User: What kind of surface does the binder cover? The target is a STAS/SEC14 domain-containing protein from Colwelliaceae, and the binder is a 78-residue minibinder.

Target: MKFQMSFGVINLLSDHLAEVIIDEGVVMSLEMCEEYDEFLLNMFDRPFGLLINKLNNYSYTFEAKLHIASLEFLKVMAVVHYNSEAQAQTQSVLDQRRQDNWHLKQFCGLQLGREQALQWLETEMSNIHDQNQSANSLDYG

Starting binder: GLSPGEEAEIREGYLAYIRILLQSPYMGKELRREVSDLYEAVEKAEPTLEQIQRFVTFADRQIKKRKIEIRRRRRRRQ

The two are predicted to dock like this:
Amino acid sequence: MKFQMSFGVINLLSDHLAEVIIDEGVVMSLEMCEEYDEFLLNMFDRPFGLLINKLNNYSYTFEAKLHIASLEFLKVMAVVHYNSEAQAQTQSVLDQRRQDNWHLKQFCGLQLGREQALQWLETEMSNIHDQNQSANSLDYG
Amino acid sequence: GLSPGEEAEIREGYLAYIRILLQSPYMGKELRREVSDLYEAVEKAEPTLEQIQRFVTFADRQIKKRKIEIRRRRRRRQ
Repeated sequence: MKFQMSFGVINLLSDHLAEVIIDEGVVMSLEMCEEYDEFLLNMFDRPFGLLINKLNNYSYTFEAKLHIASLEFLKVMAVVHYNSEAQAQTQSVLDQRRQDNWHLKQFCGLQLGREQALQWLETEMSNIHDQNQSANSLDYG
Repeated sequence: GLSPGEEAEIREGYLAYIRILLQSPYMGKELRREVSDLYEAVEKAEPTLEQIQRFVTFADRQIKKRKIEIRRRRRRRQ
């Protein structure tokens, strides 16, 4: 299910996965990141993953790099790149956020990276679900 | 490694962001004092970039948690 945002589109792939596509030339601002966060917090109240599909070239303000992806239930991210500029923008965010120890993997979109990213996300989300299920089974019964 | 000029630009960016955080209505009194103290320390170039990033990210998460708690309490009162 596809939702229009001020910065692009968020596509709900399942009850635990969303795809994010930001429009060409956007400079993600703090206000756009708040819109982004509010949407995801309304849609997910349990562990979820993101497919960050960089079909377009976009960037972030300094404060947006600090604000993005700081959500309690966001557990895993896959980033799909289609060019070196998009990869460099991802690296810029990762360098500034390395203390967060994100569970994030990068994929090359020109080499079936979107399909690989979806498979990886489902596997990682399944592992998180199994860990939660095991913990719940041990907790009072 | 960062050059001294790159580090100075990043510190100025943190100062700008901390000023934005201090305007949040969802920041509690104790956190506001701690973030204000961080602002002054950053102006004096006292903390490392790692220390600044860690605390700023923590403050941002606390603001988000408080905002969500307030919204969920309003919905439960229906």

Model: The site spans several helices and nearby loops, mixing hydrophobic, polar and charged side chains. All structures and outcomes here come from prediction, with no binding measured. Each variant is compared with the template, the best design so far. That is initially the starting binder, which the model cannot place reliably on the target.

User: Then its residues have no known partners. Is R61E+K67L, in binder helix 3, a gain-of-affinity pair of changes?

Model: No, it reduces predicted affinity. Two positive charges give way to an acid and a hydrophobic side chain, and the binder's position remains uncertain.

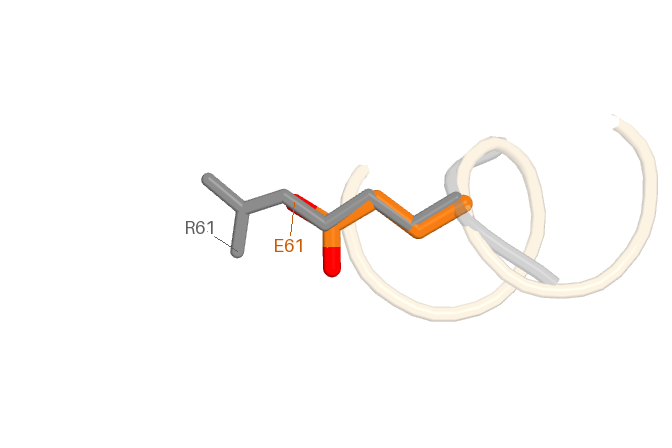
R61E, with the old binder overlaid on the new pose, old side chain gray and new orange; target residues, blue in these close-ups, are too distant to appear. Dashes in these pictures mark polar contacts in a single prediction; only those that persist from model to model count as bonds in the text.

User: State how Y17S+R75K, in binder helices 1 and 3, alters the interaction. Neither old residue has an established contact.

Model: The predicted interaction is diminished. Serine gives up an aromatic ring while lysine keeps the charge, but no dependable pose shows which matters.

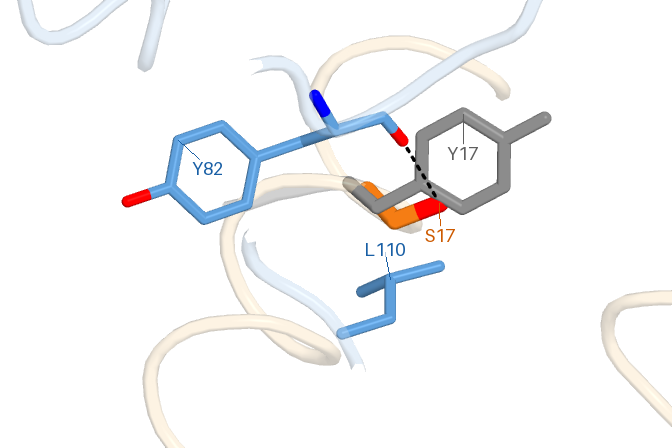
Y17S near target Y82 and L110, with the old binder overlaid on the new pose.

User: Is E50K+K64E, at two helix 3 positions without known partners, likely to harm binding?

Model: Yes, it is predicted to be harmful. The charges trade places, leaving the net charge intact and the binder still unplaced.

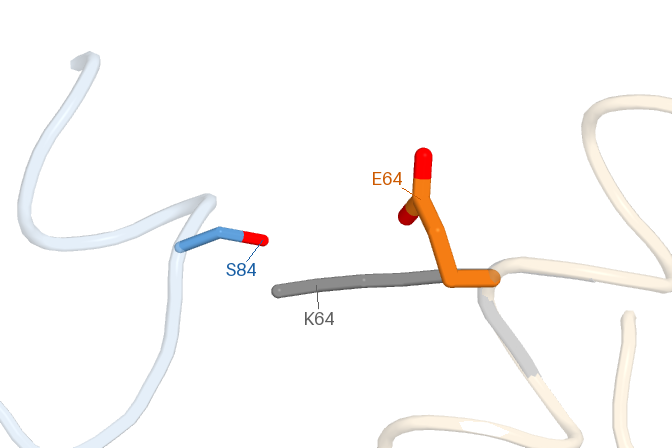
K64E near target S84, with the old binder overlaid on the new pose.

User: Does E50K+K67R gain affinity? Both helix 3 residues lack defined contacts.

Model: No, computed affinity falls. The helix becomes more positive without finding a clear docking position.

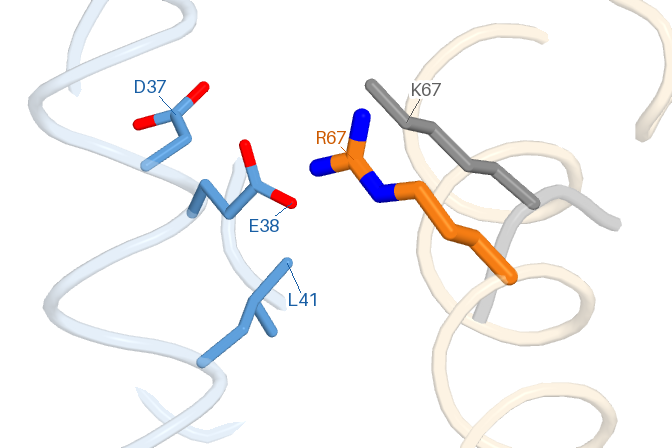
K67R beside target D37, E38 and L41.

User: How does Y14V+K64Y alter the interaction? These sit in helices 1 and 3, with partners unknown.

Model: The modelled interaction weakens. One helix loses a ring and the other gains one, but no trustworthy contacts emerge to explain the result.

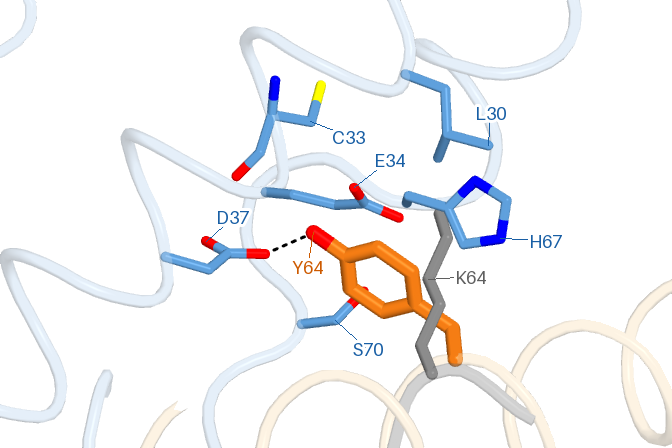
K64Y near target L30, E34, D37 and H67, with the old binder overlaid on the new pose.

User: Is E50Q+K65R likely to be harmful? Neither helix 3 residue has a reliable contact.

Model: Yes, the prediction is for weaker binding. Neutralizing an acid and exchanging one base for another leaves the pose unresolved.

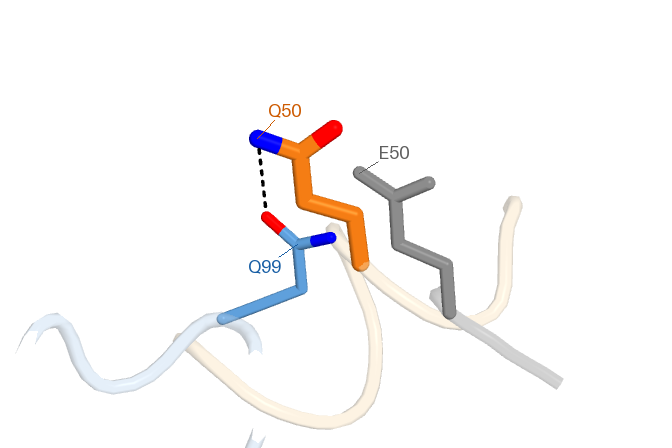
E50Q beside target Q99.

User: Does D60E+K64R improve affinity? These residues lie one turn apart in helix 3, with no assigned partners.

Model: No, expected affinity drops. Both side chains keep their charge and grow longer, and the placement stays doubtful.

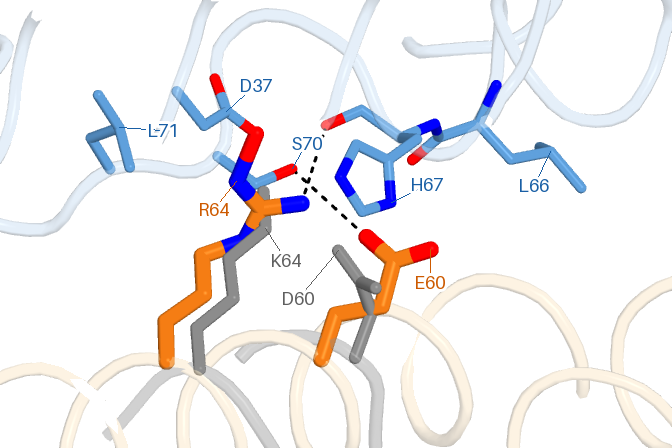
D60E+K64R near target D37, L66, H67, S70 and L71.

User: What does K64H+I68V do to the interaction? Contacts for these helix 3 neighbors are undetermined.

Model: It diminishes the predicted interaction. Histidine is mostly neutral and valine offers less hydrophobic surface than isoleucine, but the uncertain pose supports no explanation.

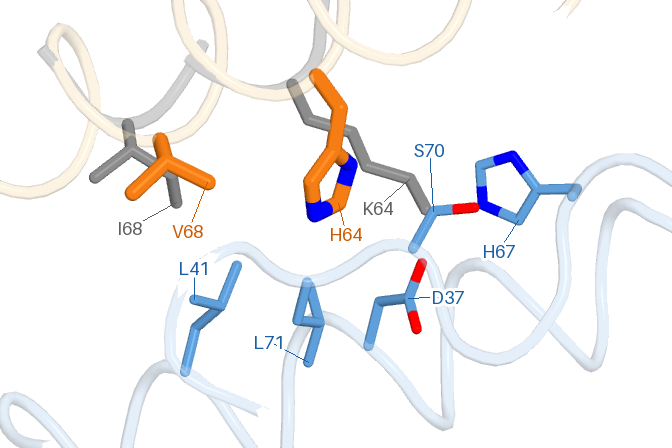
K64H+I68V near target D37, L41, H67, S70 and L71.

User: Would Q53R+R72K hurt binding? Both are in helix 3, without established partners.

Model: Yes, it is predicted to hurt. The binder gains a positive charge and still has no well-defined seat on the target.

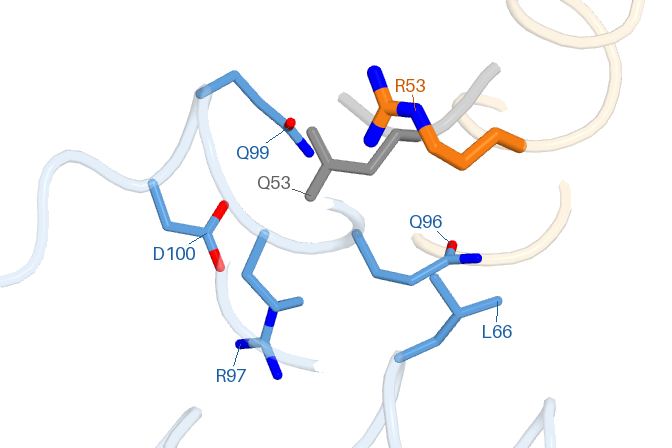
Q53R near target L66, Q96, R97, Q99 and D100.

User: Is D60Q+R61H a gain for affinity? What these adjacent helix 3 residues touch is unknown.

Model: No, modelled affinity declines. Replacing opposite charges with largely neutral side chains yields no convincing interface.

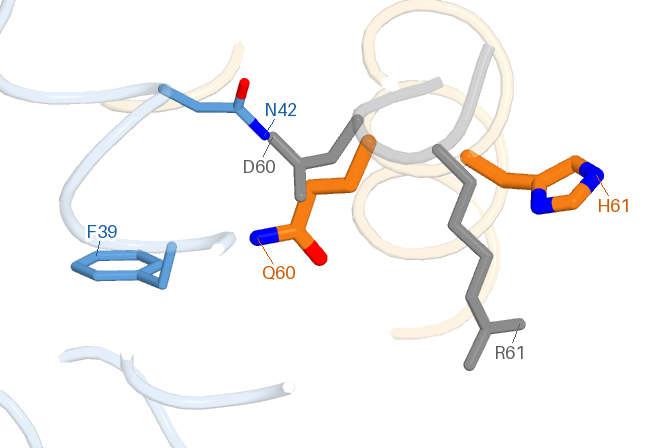
D60Q+R61H near target F39 and N42, with the old binder overlaid on the new pose.

User: State the effect of R71K+R72P, late in helix 3, where contacts are also undefined.

Model: The computed interaction is weaker, and the pose stays unreliable. Proline tends to disrupt helices, which may contribute, though its effect is not isolated.

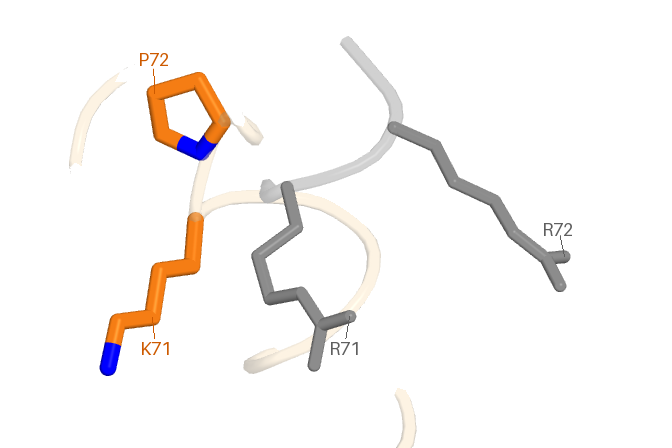
R71K+R72P, with the old binder overlaid on the new pose and no target residue close enough to draw.

User: Is Y17K+D60E likely to be harmful? Neither the helix 1 tyrosine nor the helix 3 aspartate has a known partner.

Model: Yes, harm is predicted. Both changes have a precedent in unfavorable pairs at these positions, but there is still no credible interface to interpret.

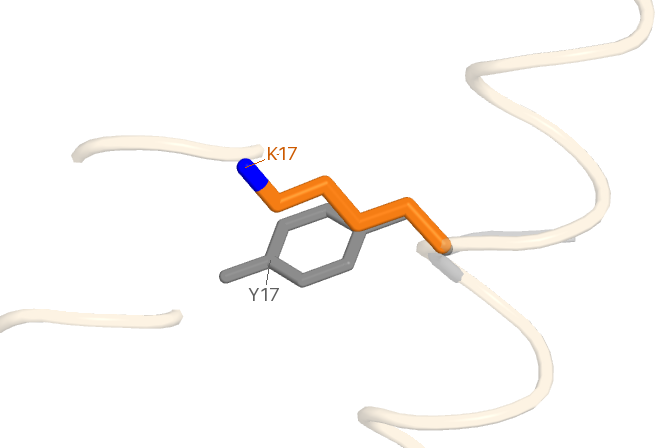
Y17K, with the old binder overlaid on the new pose and no target residue in range.

User: Does D60N+K64D raise affinity? Both helix 3 residues lack defined contacts.

Model: Yes, predicted affinity improves greatly, and the binder takes up a well-defined pose. Binder N60 hydrogen-bonds to the backbone of target L66 and rests against S70. Binder D64 lies against target L71 and hydrogen-bonds to the backbone of E72.

Short polar side chains plausibly suit this close approach to the target's main chain. Asparagine can donate a hydrogen bond to a backbone carbonyl, while aspartate can accept one from a backbone NH. Length may matter, since the longer Q60 and E64 appear only in unfavorable variants, albeit with other changes. Neither change can take sole credit, and both carry forward in the new template.

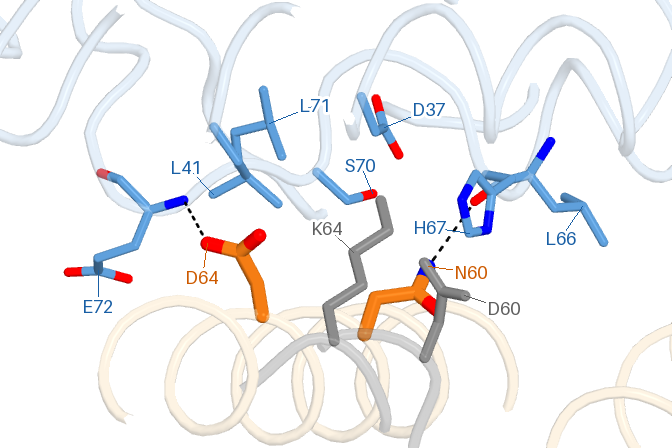
D60N+K64D with target L66, H67, S70, L71 and E72.

User: How does R71V+R72Y alter the interaction? In binder helix 3, R71 forms a salt bridge with target E38, leans on L41 and hydrogen-bonds to N42. Binder R72 hydrogen-bonds to the backbone of target D45 and lies against F73.

Model: The predicted interaction is diminished. Neither new residue keeps a steady hold on the target, although binder N60 gains a hydrogen bond to target S70. Arginine combines a long stem for packing with a charged, hydrogen-donating tip. Valine probably lacks the reach, and tyrosine's rigid ring seems a poor substitute. The template stays.

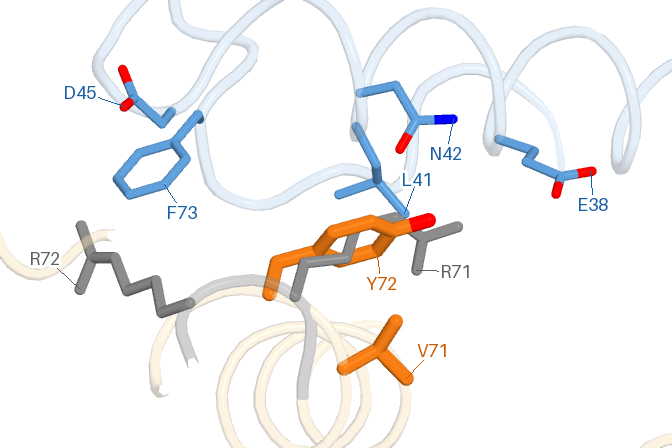
R71V+R72Y with target E38, L41, N42, D45 and F73.

User: Is Y17K+R71L likely to harm binding? Y17, in binder helix 1, nestles against target E63, L66 and H67 and hydrogen-bonds to H67. Binder R71 has those same contacts with target E38, L41 and N42.

Model: Yes, it is predicted to be very harmful, and the model can no longer place the binder reliably. Lysine cannot reproduce a broad aromatic face, and leucine has no polar tip. Weakening two separate anchors at once may explain the size of the loss, though their shares are unknown.

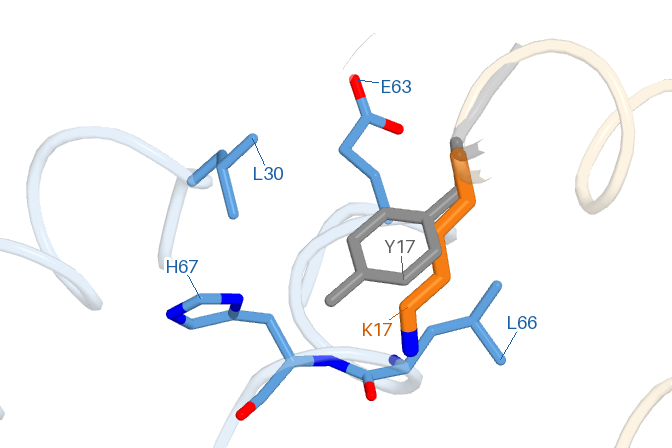
Y17K with target L30, E63, L66 and H67, the variant overlaid on the template's pose.

User: Is I10Q+T57S a gain-of-affinity pair? I10, in binder helix 1, only grazes target F62 and Q96. T57, in helix 3, touches and hydrogen-bonds to target D100.

Model: Yes, predicted affinity improves. Binder Q10 settles against target F62 and hydrogen-bonds to Q96, while S57 keeps the hydrogen bond to target D100 without the packing. Elsewhere, binder Y17 and K65 gain contact with target L30 and E72, respectively, and binder R54 stops packing against target Q99.

Glutamine likely suits this mixed patch because its stem can meet the ring while its amide reaches a polar partner. Serine preserves threonine's hydroxyl. The effects are not separated, and both changes join the template.

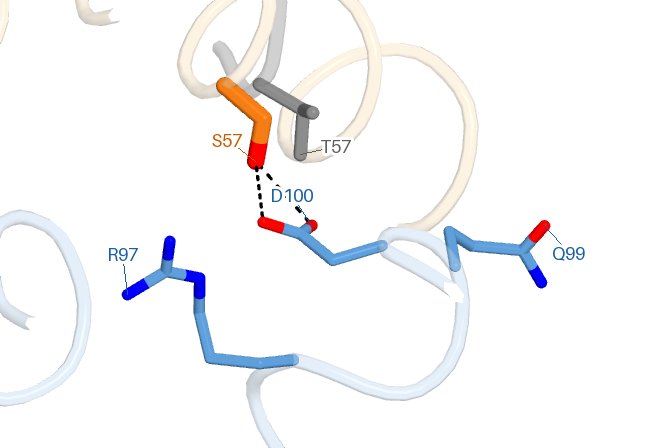
T57S with target R97, Q99 and D100.

User: State how Y14F+R71E alters the interaction. Y14, in binder helix 1, rests on target F62 and L66 and hydrogen-bonds to Q96. In this template, binder R71 contacts target L41 and hydrogen-bonds to N42.

Model: The predicted interaction is greatly diminished. Binder F14 keeps the ring contacts but has no hydroxyl to bond with target Q96, and E71 only brushes target N42. Binder R72 also loses its hydrogen bond to the backbone of target D45, and binder R75 loses its salt bridge with that residue.

A negative charge near target E38 and D45 may push this end of the helix away, though the missing hydroxyl could also contribute. Neither change is kept.

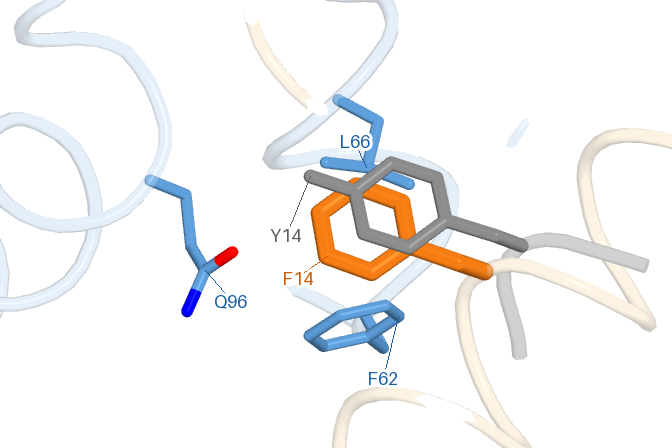
Y14F with target F62, L66 and Q96.

User: Which design is best overall, and what does this target want from a binder?

Model: The best carries I10Q+T57S+D60N+K64D. It has a confidently modelled interface and is predicted to bind far better than the start.

Final binder: GLSPGEEAEQREGYLAYIRILLQSPYMGKELRREVSDLYEAVEKAEPTLEQIQRFVSFANRQIDKRKIEIRRRRRRRQ

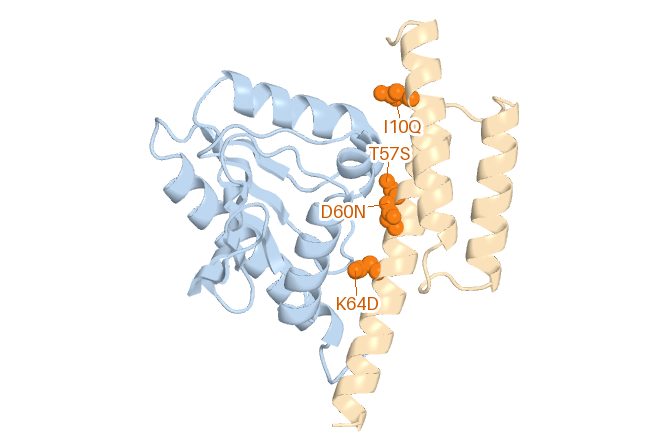
The final complex, with the target pale blue, the binder pale orange and side chains that differ from the start as orange spheres.

Model: On binder helix 1, the predictions favor side chains that both pack and hydrogen-bond: Q10 and Y14 at target F62 and Q96, and Y17 across target L30, E63, L66 and H67.

On helix 3, they favor a small hydroxyl at 57 for target D100, and short polar N60 and D64 for the target backbone at L66 and E72. Binder I68, kept throughout, provides hydrophobic contact with target L41 and F73. Arginines at 71, 72 and 75 suit the target patch of L41, N42, D45 and F73.

Since every change comes paired, the cautions are provisional. The predictions argue against longer or bulkier residues at binder positions 60 and 64, against replacing the tyrosines at 14 and 17, and against trading the arginines at 71 and 72 for hydrophobic residues or placing an acid at 71.